Side-chain replacements in a minibinder against MraZ

The target is the transcriptional regulator MraZ from a Deltaproteobacteria bacterium, with the sequence: MSKEEAAFRGEYYQSIDPKGRIILPAKFRDVLSQRYDQNLIITKHLDKCLMAFPVAEWIVKENELKKLPTGRRDVRMLKRFYMASASECTLDRQSRIVIPPSLKQFAGLEKNIVIAGAIDHFEIWERELFCEFTGLDESIQDSEEMQAILNPLNF

The starting design is a 68-residue minibinder: GAEDLSRRARELFLRWFRRRAERSGNPLYREIFGDATPENEDGFQLAYAHVSLETPREELERFLAAAQ

Every structure and binding outcome here comes from prediction, not measurement.

The first variant, with binder replacements R19K, A49L, L53K and R57H, is predicted to be a far worse binder than the starting design. It has no reliable bound structure. L53, on helix 3, originally lies against target W58, K61, L65 and Y82, where a positive charge would plausibly be costly. R57H may also forfeit salt bridges to target E57 and D120, but these effects cannot be separated.

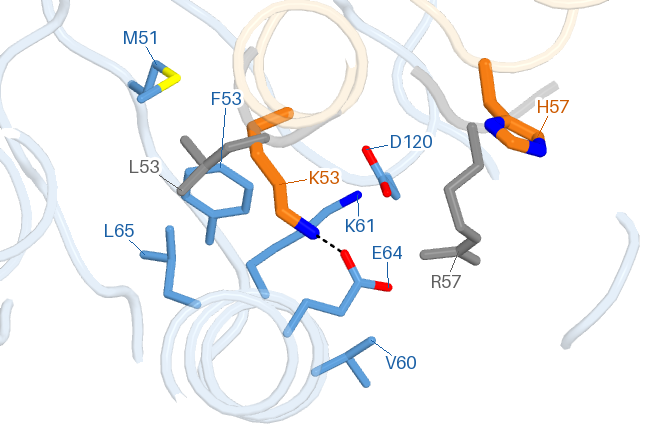
L53K and R57H near target K61, L65 and D120, with old side chains gray, new ones orange and target residues blue. In every panel, a dashed line is a polar contact in that particular model; the description keeps to bonds found in a majority of the models.

Predicted binding strength for the R20P, H50R variant is far lower than for the starting design, and its placement is uncertain. H50, on helix 3, touches target L46 and L78 and hydrogen-bonds to target Y82. Arginine may be too long to preserve this arrangement, while proline could distort helix 1.

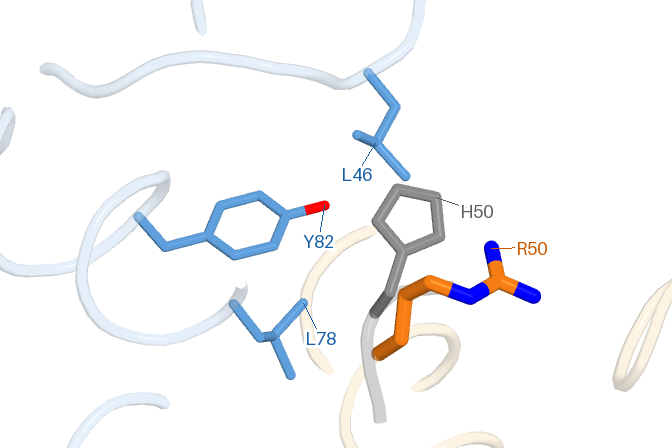
H50R beside target L46, L78 and Y82.

The G43S, A67L variant looks like a better binder in the prediction. Serine on helix 3 only grazes target R72, as glycine does, and position 67 on helix 4 has no stable target contact either way. The contacts do not explain the gain. Both replacements are carried forward.

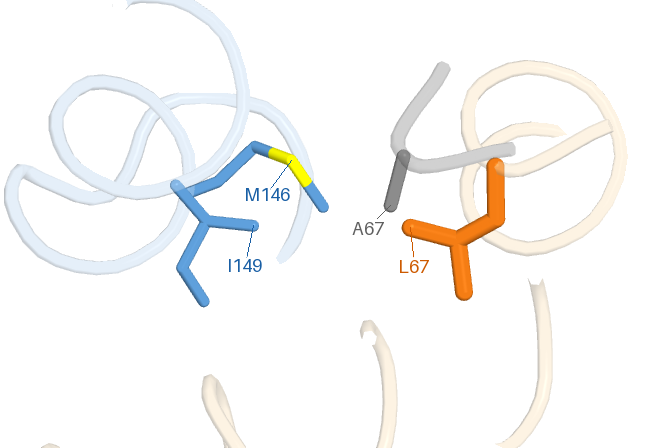
A67L with target M146 and I149.

Set against the best design so far, L28Y is predicted to underperform. On helix 2, tyrosine meets the same target residues as leucine, L46 and F81, while binder T55 loses a backbone hydrogen bond to target K61. The larger, more polar side chain may suit this hydrophobic patch less well.

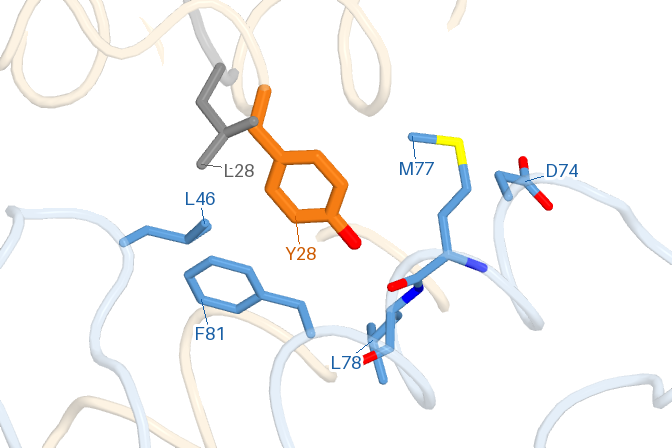
L28Y near target L46 and F81.

Together, R15A, L28Y, I32E and L46F are expected to render the binder far less potent. No dependable complex emerges. I32E puts a charge where helix 2 meets target L78, and L46F may crowd helix 3 against target D74, V75 and L78. Either could compound the penalty already seen for L28Y.

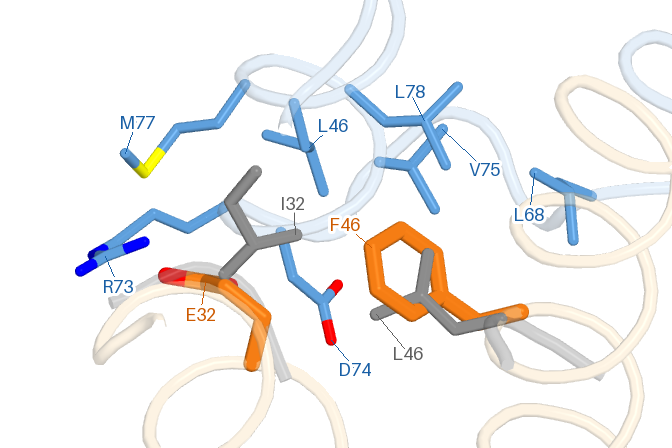
Binder L46F and I32E near target D74, V75 and L78.

Once F33Q is introduced, the modelled interaction weakens greatly. The phenylalanine on helix 2 rests against target L46 and L78, whereas glutamine makes no lasting contact. Losing nonpolar cover for these leucines is the likely cost, despite a new hydrogen bond from binder S43 to target R72.

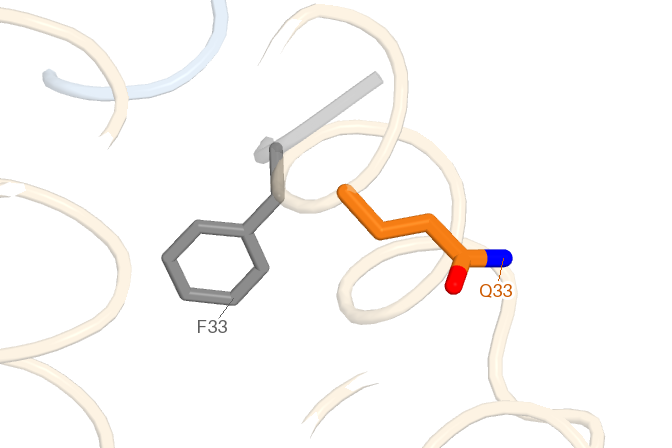
F33Q, with the old binder laid onto the new pose.

The variant with Y29R, L53W, E54S and F63S is predicted to be a far worse binder, with no trustworthy placement. Serine is probably too short to keep the hydrogen bonds from E54 to target H45, Y82 and the L46 backbone. Tryptophan may also overfill the site of binder L53, and Y29R removes a ring from target L46.

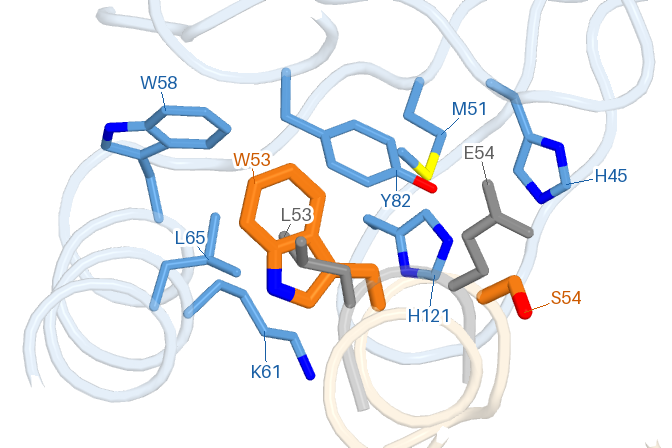
L53W and E54S near target H45, W58 and Y82.

Computed binding strength for the L12P, R19W, L53F, E59D variant is lower than for the best design so far. Phenylalanine keeps the partners of L53 and adds target M51 and F53, while tryptophan exchanges target E145 for I140, S143 and M146. These wider contacts bring no net gain, perhaps because proline disrupts helix 1.

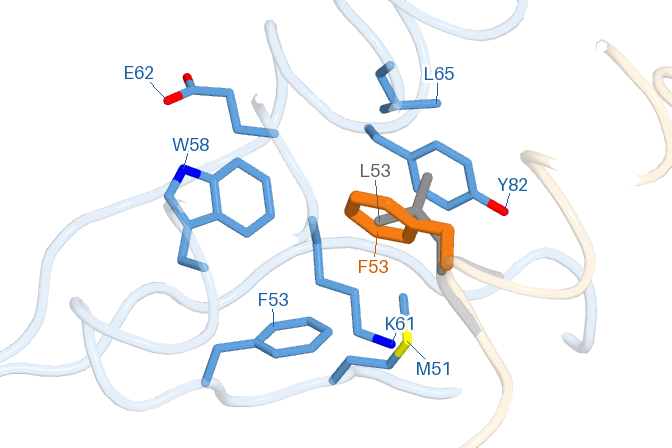
Binder L53F among target M51, F53, W58 and Y82.

The R23Y, E54R, P56R, E59Y variant looks like a far worse binder in the prediction, which cannot place it reliably. E54R reverses the charge of a side chain hydrogen-bonded to target H45 and Y82. P56R substitutes a long cation for the compact loop residue resting on target A118 and I119. Either may be responsible.

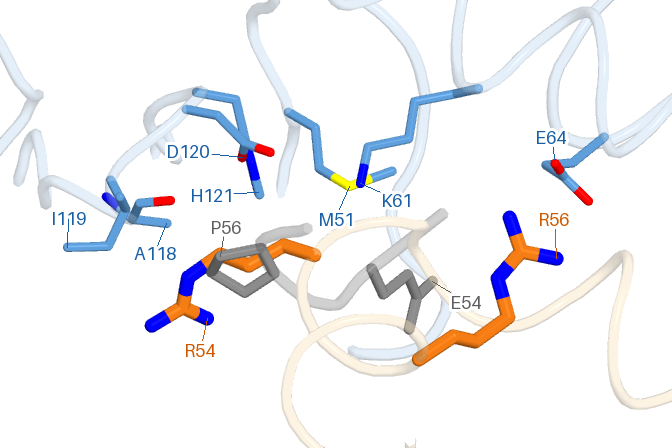
E54R and P56R laid onto the earlier design's pose, near target M51, K61, A118 and I119.

The pair L53H and E59D is predicted to underperform the best design so far by a wide margin, leaving the binding mode unresolved. E59, on helix 4, has no regular target partner, so suspicion falls on the polar histidine replacing leucine beside target W58, L65 and Y82.

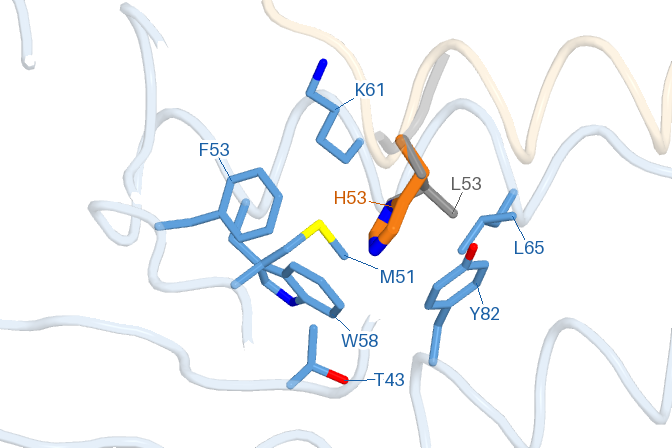
L53H near target W58, K61, L65 and Y82.

L12G with Q45V is expected to make the binder less potent. Glycine gives up a glancing contact between helix 1 and target I149, and valine on helix 3 still brushes target L68 but no longer P69. Binder I32 also leaves target L78. Both new residues are poorer helix formers, which may matter more than their own light contacts.

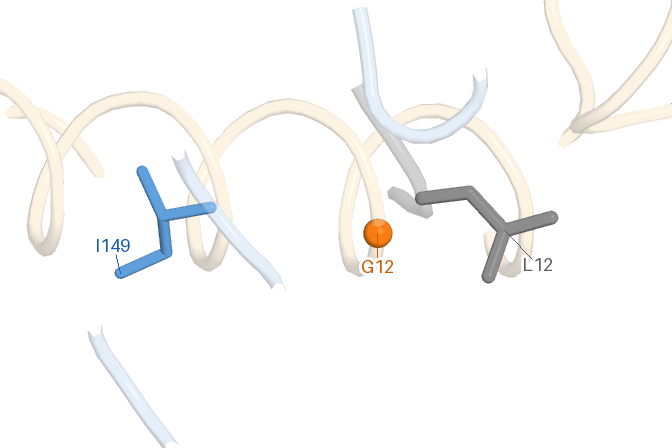
L12G beside target I149.

With L12F in place, the predicted interaction weakens sharply. Leucine only skims target I149, and phenylalanine finds no stable partner, although binder Y29 gains a hydrogen bond to target D47. These small differences do not account for so large a loss.

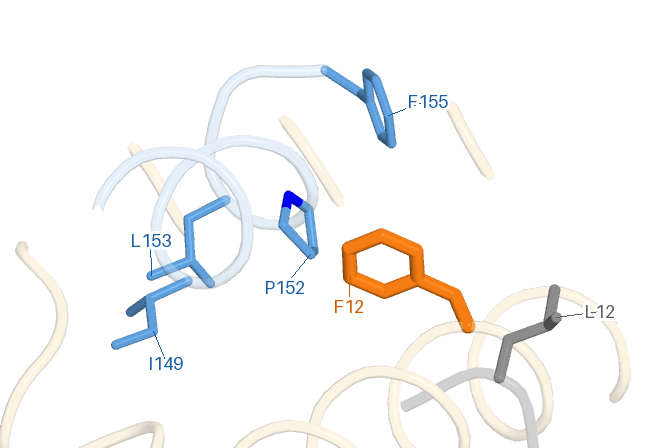
L12F with target I149, P152, L153 and F155.

E54D gives what is predicted to be a better binder, and is carried forward. At the end of helix 3, the shorter acid keeps its hydrogen bond and packing with target H45 but releases target L46, M51 and Y82. The binder shifts, bringing its N26 against target L46 and its Y29 into a hydrogen bond with target D47. The gain may come from this repositioning.

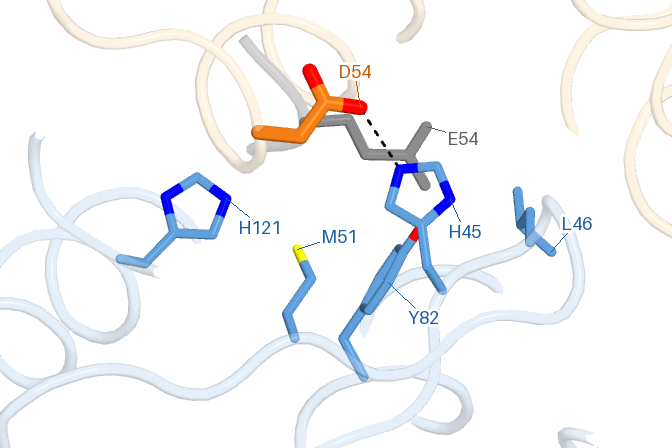
E54D near target H45, M51 and Y82.

Modelled binding strength for the R8E, A49L, D54F, T55I variant is higher than for the best design so far. Binder F54 touches target H45 and also reaches M51, F53, K61 and Y82, suggesting that this largely hydrophobic site needs no acid. Binder L49 stays on target L68, loop residue I55 trades target F155 for L153, and R8E removes a salt bridge to target E145. The ring is a plausible contributor, though no replacement is isolated. All four are kept.

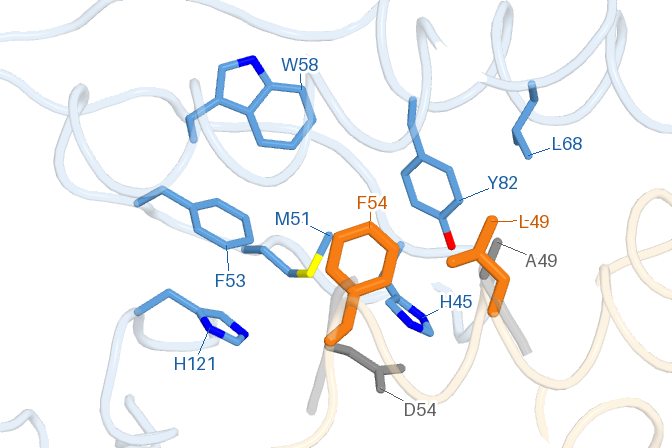
D54F and A49L with target H45, M51, F53, L68 and Y82.

The Y29H, E59R variant looks like a worse binder in the model. On helix 2, histidine retains target L46 but loses the packing and hydrogen bond that tyrosine makes with target D47, perhaps for lack of reach. On helix 4, arginine gives up contact with target P152 and L153 and only grazes I119.

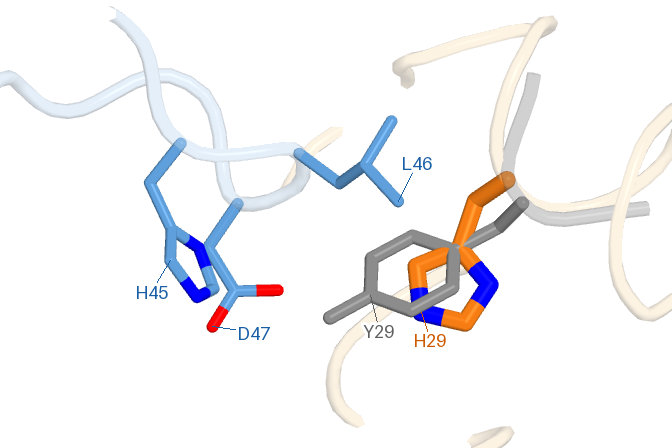
Y29H beside target H45, L46 and D47.

S24A with R57P is predicted to outperform the best design so far, and both are retained. Alanine on helix 1 keeps target D47 but leaves F133. Proline, often well tolerated at the start of a helix, gives position 57 a contact with target I119. The binder shifts, so that its L12 reaches target L150 and its R15 hydrogen-bonds to the backbone of target I149. Either replacement could drive the gain.

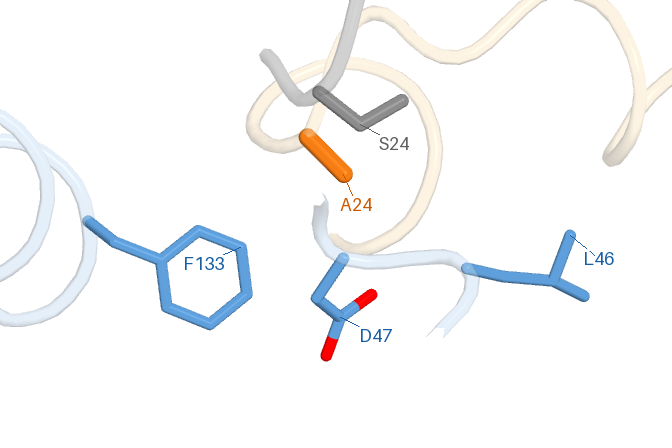
S24A near target L46, D47 and F133.

R23M and Y29K are expected to leave the binder less potent. Methionine on helix 1 touches target E132, F133 and L136, but lacks arginine's hydrogen bond to the F133 backbone and its salt bridge to target E145. Lysine pairs with target D47 in place of tyrosine's hydrogen bond. The binder moves and its R15 leaves target I149, so the new contacts apparently fail to compensate.

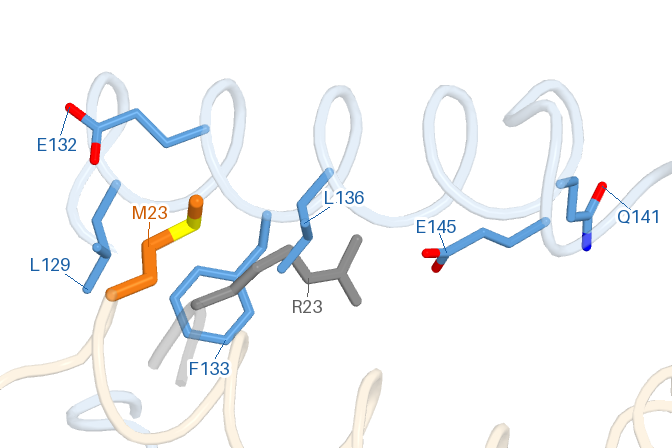
R23M with target E132, F133, L136 and E145.

Once E31R and F33L are introduced, the computed interaction weakens greatly, and no credible complex remains. On helix 2, E31 lies against target M77 and F33 against target L78. Arginine may be repelled by nearby target R73, and leucine, like glutamine earlier, may be a poor substitute for the ring.

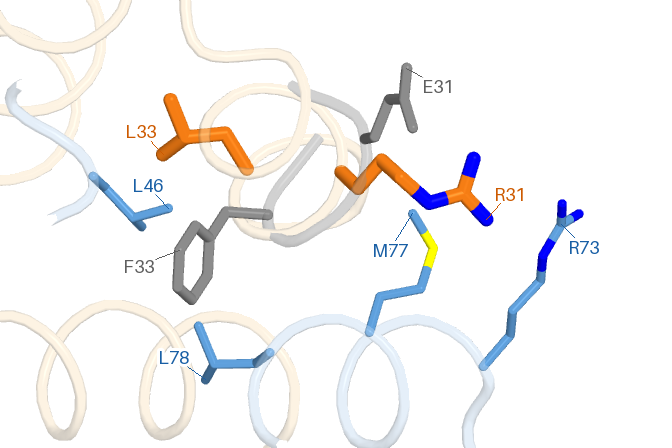
E31R and F33L near target R73, M77 and L78.

The W16F, P56D variant is predicted to be a far worse binder. Phenylalanine on helix 1 contacts target D142, E145, M146 and I149, where tryptophan merely brushes I149. However, aspartate loses the loop's contact with target A118, and binder R20 and R23 no longer lie against target F133. A looser loop or a disturbed helix 1 could explain the decline.

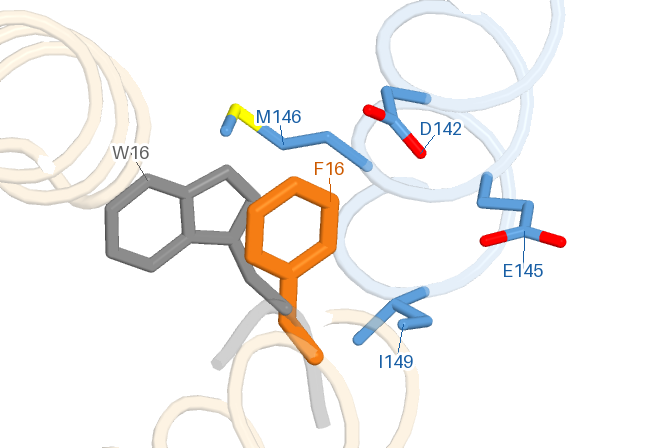
W16F with target D142, E145, M146 and I149.

The best design overall carries R8E, S24A, G43S, A49L, E54F, T55I, R57P and A67L, and is predicted to bind far better than the starting design, with a confidently modelled interface: GAEDLSREARELFLRWFRRRAERAGNPLYREIFGDATPENEDSFQLAYLHVSLFIPPEELERFLAALQ

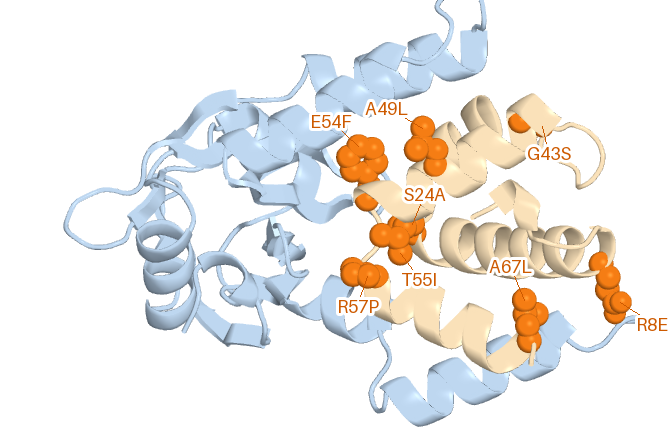
The final complex, with the target pale blue, the binder pale orange and side chains that differ from the start as orange spheres.

The predictions favor a hydrophobic core on binder helices 2 and 3. Binder L28, I32, F33 and L46 cover the target surface around L46, L78 and F81, while binder L49, L53 and F54 cover target L68, L65, M51 and Y82. Leucine is preferred to tyrosine at binder position 28, and phenylalanine strongly to glutamine at 33. Every variant that replaces L53 fares worse, though always alongside other changes. At 54, aspartate improves on glutamate, and phenylalanine belongs to a better combination still.

Around this core, the favored design hydrogen-bonds through H50 to target Y82 and through Y29 to target D47, pairs R23 with target E145, and sets prolines 56 and 57 against target A118 and I119. The predictions disfavor phenylalanine in place of binder L12. Less certainly, since the evidence comes from combined replacements, they also argue against charges at binder positions 32, 53 and 56, arginine at 31, 50 or 54, and glycine or proline within helix 1.